# Nanobody variants against a Rieske domain-containing protein

The target is a Rieske domain-containing protein from Gemmatimonadota.

Target sequence: MRWRRNYDMVDQNQSHVWTRVAGLDQCAPGNLLGVEADGLRIVLANVDGTIYALEDQCSHQDLPLSDGYLEDDQVECIYHGARFDACTGTATALPGIKPVTTFNVDIRGGDIYVEIAG

Starting nanobody, numbered sequentially along the chain: EVQLLESGGGEVQPGGSLRLSCAASGFTISDYPMTWYRQAPGKQREWVSVIYDSGITYYAESVKGRFTISRDNAKNTLYLQMSSLRAEDTAVYYCVRDVYRKSKGEYRGDKYWGQGTLVTVKP

Structure prediction before any mutation:
């Protein structure tokens, strides 16, 4: 999975809050975990030890991605069969065409934190 | 410059043991998730194990109970202790510094891979 650096050009003045969302022992490799932080529904995906965080929404119908499953680095929606890249949120299989929002992740001790614009 | 130098590979009989080492330089290994992967001839790379900065570890199901990941922070070295080896463990083993984590949401970089060390378990 590869990121382009230009995503860091966005709004450096915005306040950011790191919120603990889960223990690392709750999200083993190969698994999805639905969590909530500051009213946002977030799905965590553990791809070979690397934790990614995405908005827990499969489509405009507000269906959770966390009910689906993780295959390699792809999150699949059980309701529509859409697939998304866990790192970028990019839609990789129909019917998904719109990307899903992603969030920055930090692991502190045994805990998973997600950065949310405050 | 980030460098990862694996060693400790070789030939071993079934049921035997080996310890792989990965000497790291250019970064502090306790600041990153550190990972072992392997690739058998003609197969895709397979994740083996991870150790997080906290010391929490996970293992692929195929190696649970036989392999132990560890590190020595004073030597900046990652280890994989392999025991009860089987023919299907034959592979090139790679040490990997996983994606860098920051508390500020800065760019996280790519994984860094060593060159690998060959483990051959005789039939």
């Amino acid at each position: 999975m590869r990121w382009r650096r230009n995503y860091d050009m966005v709004d450096q003045n915005q306040s950011h809050v790191w919120t603990r969302v889960a223990g690392l022992d709750q999200c083993a490799p190969g698994n999805l975990l639905g969590v909530e932080a500051d009213g946002l529904r977030i799905v965590l995906a553990n791809v070979d030890g690397t934790i990614y965080a995405l908005e827990d929404q499969c489509s405009h119908q507000d269906l959770p991605l966390s009910d689906g499953y993780l295959e390699d680095d792809q999150v699949e929606c059980i309701y529509h069969g859409a697939r998304f890249d866990a790192c970028t949120g990019t839609a990789t299989a129909l019917p998904g065409i719109k990307p899903v929002t992603t969030f920055n992740v930090d692991i502190r001790g045994g805990d998973i934190y997600v950065e949310i614009a405050g | 410059e980030v460098q990862l130098l694996e060693s400790g590979g070789g030939e071993v009989q079934p049921g035997g043991s080996l310890r792989l080492s990965c000497a790291a330089s250019g970064f502090t290994i306790s600041d990153y998730p550190m990972t072992w992967y392997r690739q058998a001839p003609g197969k895709q790379r397979e994740w083996v194990s991870v150790i997080y900065d906290s010391g929490i570890t996970y293992y692929a199901e195929s190696v649970k109970g036989r392999f132990t990941i560890s590190r020595d922070n004073a030597k900046n070295t990652l280890y994989l202790q392999m025991s009860s080896l089987r023919a299907e463990d034959t592979a090139v083993y790679y040490c990997v510094r996983d994606v860098y984590r920051k508390s500020k949401g800065e760019y996280r970089g790519d994984k860094y891979w060593g060159q690998g060390t060959l483990v051959t378990v005789k039939p």

All structures and effects on binding are computational predictions and have not been measured experimentally.

1. The first candidate changes the nanobody from Y to N at position 58, D to M at position 98 and Y to V at position 107. Together these replacements are expected to hurt. In the starting nanobody, Y58 of CDR2 hydrogen-bonds to the backbone of target L24 and rests against target A28 and P29, while D98 of CDR3 hydrogen-bonds to target T50. The candidate cannot be placed reliably, and no single replacement can be blamed. The starting nanobody remains the working design.

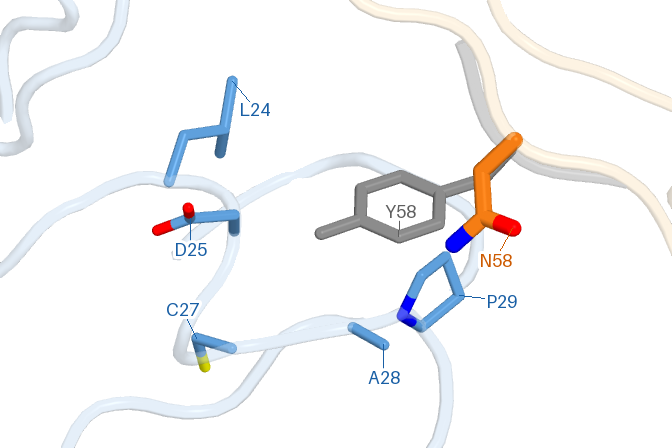
Y to N at position 58, overlaid on the earlier pose, with the old side chain gray, the new one orange and target L24, A28, P29 and their neighbors blue. Each close-up shows one of several predicted models, with close polar atoms joined by dashes; the text counts only contacts that most of the models share.

2. Replacing D with F at position 53, R with H at position 101 and Y with I at position 107 gives a candidate that is inferior by the score. Binder D53 only grazes target I107 and G109, binder R101 brushes target T50, I51, V105 and D106, and binder Y107 has no stable contact. Such marginal contacts do not explain why the candidate lacks a dependable pose.

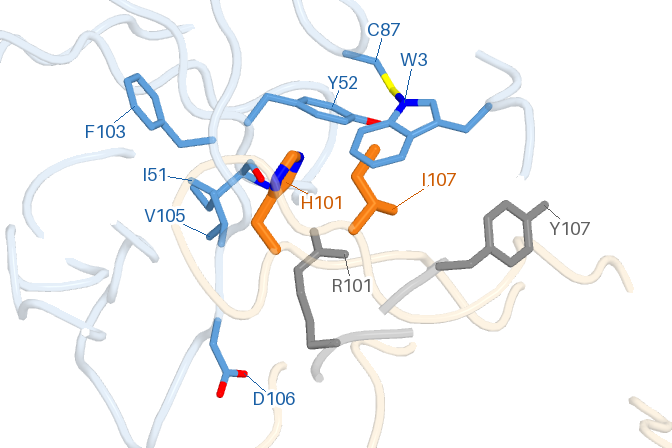
R to H at position 101 and Y to I at position 107, overlaid on the earlier pose, with target residues including I51, V105 and D106.

3. This candidate combines I to W at position 56 with D to Y at position 98, and scores about level with the working design. Binder W56 extends the contact with target L24 to D25, while binder Y98 leans on target T50 without the former hydrogen bond. The pose shifts: binder K111 loses its bond to T50, but binder Y100 gains bonds to the backbone of target G49 and I51. Gains and losses may cancel, and neither replacement is kept.

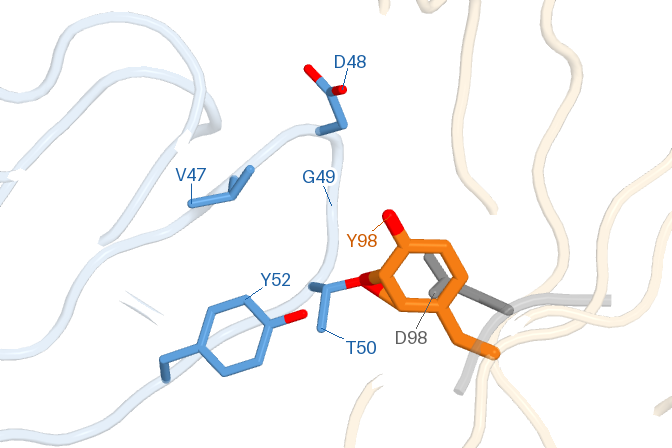
D to Y at position 98, beside target D48, G49 and T50.

4. The replacements are Y to R at position 58, K to F at position 102 and Y to H at position 107. By the score, the result is inferior. No reliable pose emerges. Flexible, charged arginine may be a poor substitute for a ring lying against target A28 and P29, although the CDR3 replacements could also contribute.

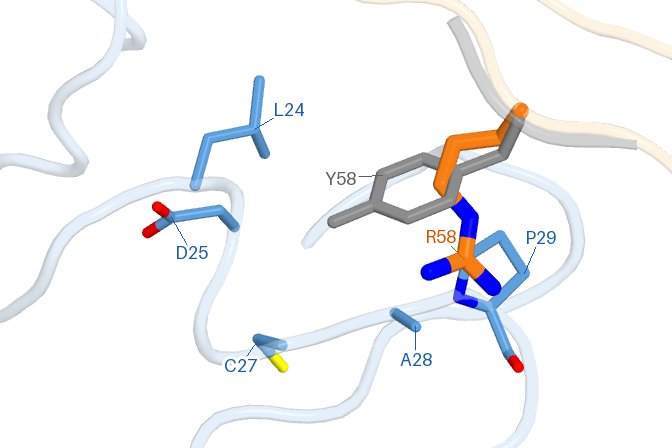
Y to R at position 58, superimposed on the earlier pose near target L24, A28 and P29.

5. Pairing S to Y at position 54 with Y to D at position 58 is expected to hurt. The small binder S54 lightly touches target L24, G109 and G110, where tyrosine might be crowded, and aspartate removes the aromatic surface facing target A28 and P29. Both explanations are tentative because the candidate's placement is uncertain.

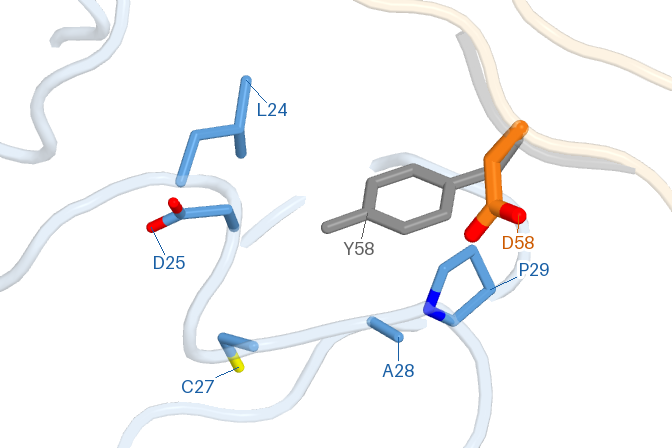
Y to D at position 58, overlaid on the earlier pose beside target L24, A28 and P29.

6. With Y to F at position 58 and E to R at position 106, little change in binding is expected. Binder F58 lacks the hydroxyl that bonds to the target backbone but still lies against target L24, A28 and P29, suggesting that the ring matters more than the hydroxyl. Binder position 106 has no lasting contact in either form. The pose moves, binder K111 loses its bond to target T50, and the working design is unchanged.

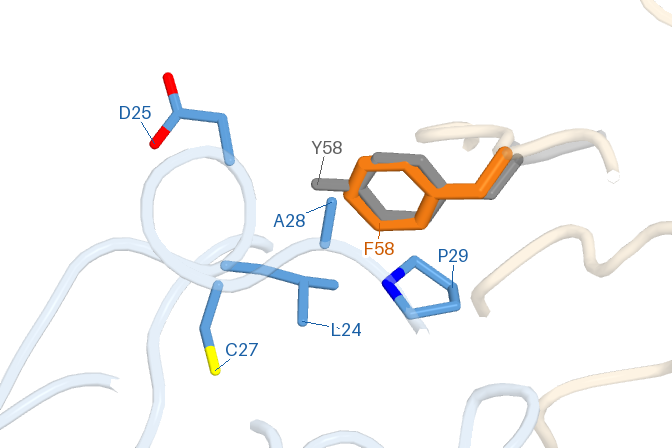
Y to F at position 58, with target L24, A28 and P29.

7. Y to N at position 58, made alone, is inferior by the score. This replacement suffices to leave the nanobody without a convincing pose. Asparagine can form hydrogen bonds, but it is probably too short to reach the backbone of target L24 and too small to cover A28 and P29.

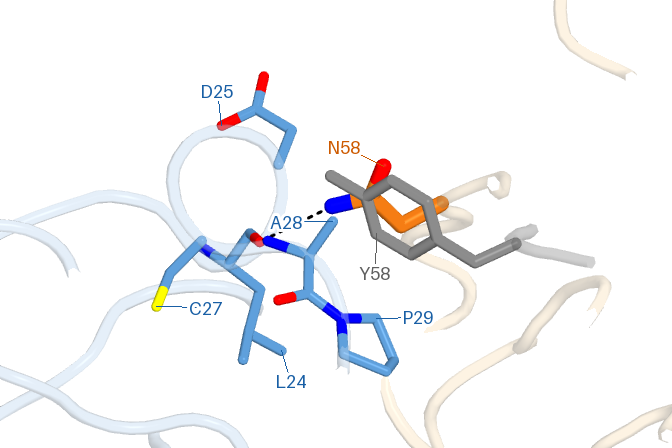
Y to N at position 58, near target L24, D25, A28 and P29.

8. Here Y to N at position 58 accompanies Y to A at position 107 and R to K at position 108. The combination is expected to hurt. Binder Y107 and R108 have no persistent target contacts in the working design, and the loss of the ring at position 58 could account for the uncertain pose, as in candidate 7.

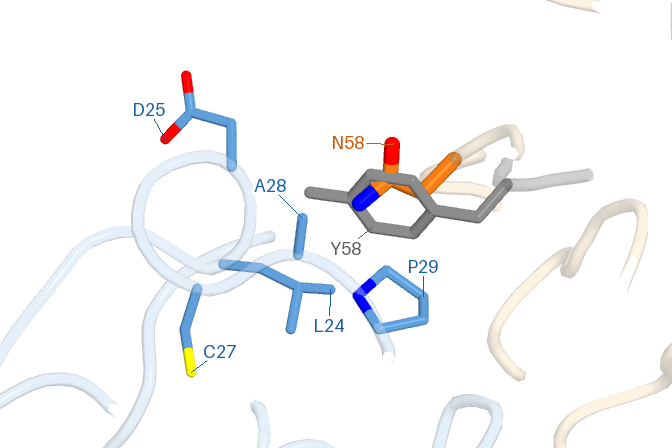
Y to N at position 58, shown with target L24, C27, A28 and P29.

9. The single replacement I to W at position 56 yields an inferior candidate by the score. Binder I56 sits against target L24, whereas the tryptophan variant has no trustworthy placement. Since tryptophan is accommodated in candidate 3, its bulk may be tolerable only with an accompanying adjustment, such as the shifted pose seen there.

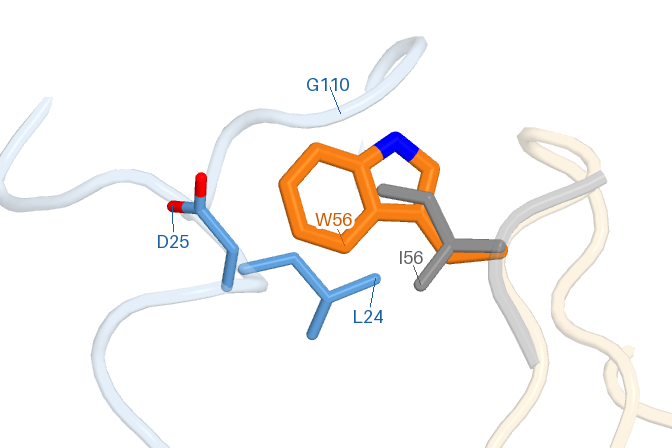
I to W at position 56, superimposed on the earlier pose near target L24, D25 and G110.

10. S to F at position 54 and Y to F at position 58 are together expected to hurt. The model settles on no clear pose. Because binder F58 is tolerated in candidate 6, suspicion falls on the large ring at position 54, near target L24, G109 and G110, though that replacement is not tested alone.

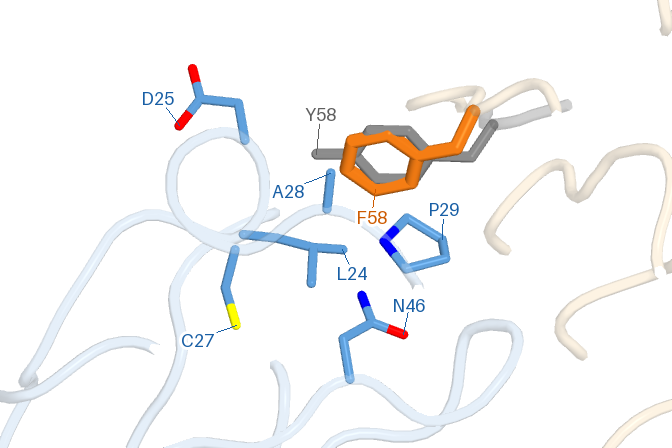
Y to F at position 58, with target L24, A28, P29 and N46.

11. This candidate carries K to R at position 102 and Y to F at position 107, and it is far superior by the score. Binder K102 only grazes target V105, and R102 brushes both N104 and V105. Neither ring at binder position 107 contacts the target steadily. The pose shifts, perhaps because CDR3 settles differently, but the contacts explain neither the size of the gain nor which replacement supplies it. Both enter the working design.

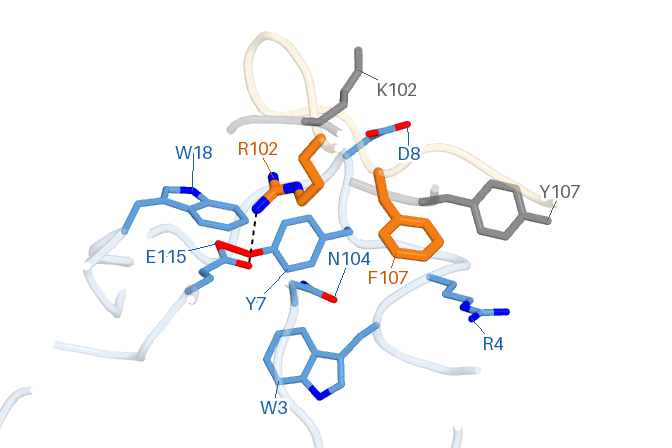
K to R at position 102 and Y to F at position 107, with target residues including W3, W18 and N104.

12. On that background, I to L at position 56 is expected to help. Leucine preserves the contact with target L24 and adds one with D25. The two side chains are equal in size and both hydrophobic, so branching farther from the backbone probably fits this helical patch more closely. The working design takes up L56.

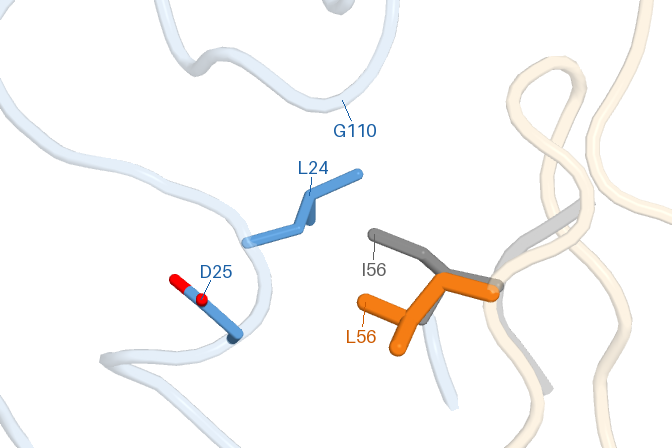
I to L at position 56, beside target L24, D25 and G110.

13. Combining T to S at position 35, L to I at position 56 and D to M at position 98 gives a far inferior candidate by the score. Binder position 35 skims target D48 either way, I56 gives up target D25, and M98 touches target T50 without aspartate's hydrogen bond. In the shifted pose, binder Y37 loses both its bond and its packing with target D48. New contacts from binder Y100 to target T50 and I51, and from binder R108 to the backbone of target F103, apparently do not compensate. The lost polar contacts plausibly add to the cost of undoing L56, and the candidate is dropped.

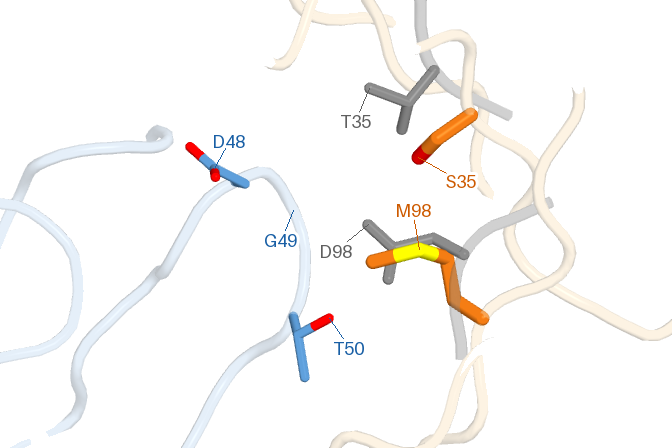
D to M at position 98 and T to S at position 35, with target D48, G49 and T50.

14. Y to T at position 100 is expected to make little difference. Binder Y100 rests against target I107, whereas T100 forms a backbone-to-backbone hydrogen bond with it, and binder R102 gains contact with target Y52. The exchange appears roughly even, so the working design retains tyrosine.

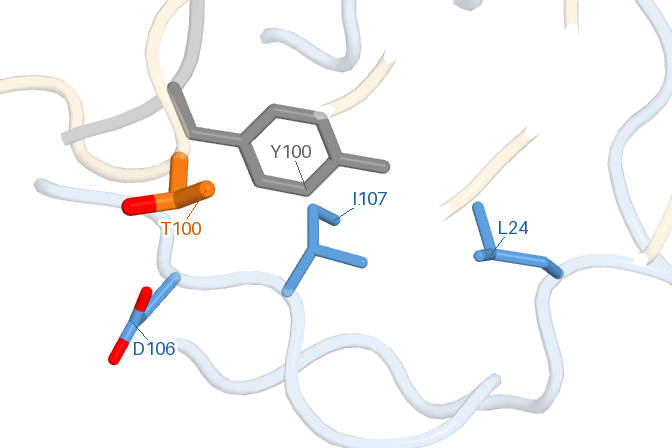
Y to T at position 100, near target L24, D106 and I107.

15. Y to N at position 32, Y to T at position 100 and G to H at position 105 are jointly expected to help. Binder T100 again bonds to the backbone of target I107, and binder R102 again meets target Y52. Since T100 alone is about neutral, the gain presumably involves binder position 32 or 105, possibly through loop shape. Neither contacts the target steadily before or after, so the contacts leave this unexplained. All three replacements are kept.

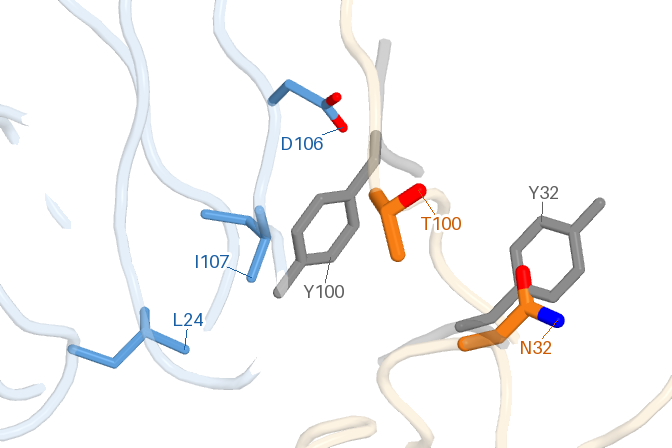
Y to T at position 100 and Y to N at position 32, with target L24, D106 and I107.

Candidate 15 is the best design overall and is far superior to the start by the score. It carries N32, L56, T100, R102, H105 and F107, and its interface is predicted with confidence.

Final sequence: EVQLLESGGGEVQPGGSLRLSCAASGFTISDNPMTWYRQAPGKQREWVSVIYDSGLTYYAESVKGRFTISRDNAKNTLYLQMSSLRAEDTAVYYCVRDVTRRSKHEFRGDKYWGQGTLVTVKP

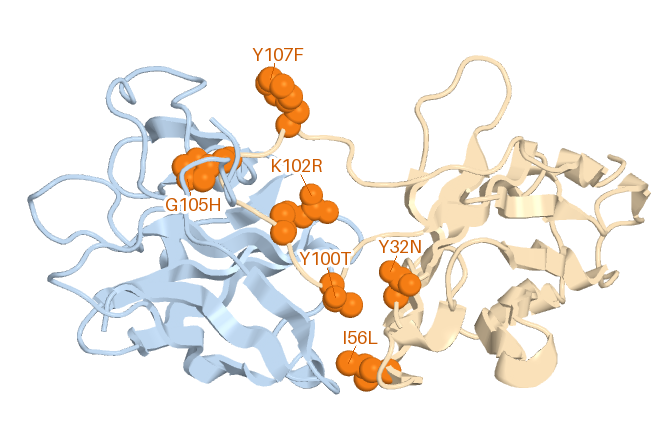
The final complex, with the target pale blue, the nanobody pale orange and the side chains that differ from the start as orange spheres.

For this target, the predictions favor an aromatic ring at binder position 58, against target A28 and P29, and leucine at position 56, against target L24 and D25. They also favor keeping hydrogen-bonding side chains at binder Y37, Y52 and D98, which engage target D48, N46 and T50 respectively, although none of these is varied alone.

In CDR3, the favored design pairs R102 with F107 and combines T100 with H105 and the CDR1 residue N32. Binder T100 and R102 bond through their backbones to the target strand at I107 and V105. Positive side chains meet the target's acidic residues, with modeled salt bridges from binder R101 to target D106 and from binder R108 to target D73 and D85. The predictions argue against small polar or charged residues at position 58, tryptophan alone at position 56 and, less certainly, bulky rings at position 54 or methionine at position 98.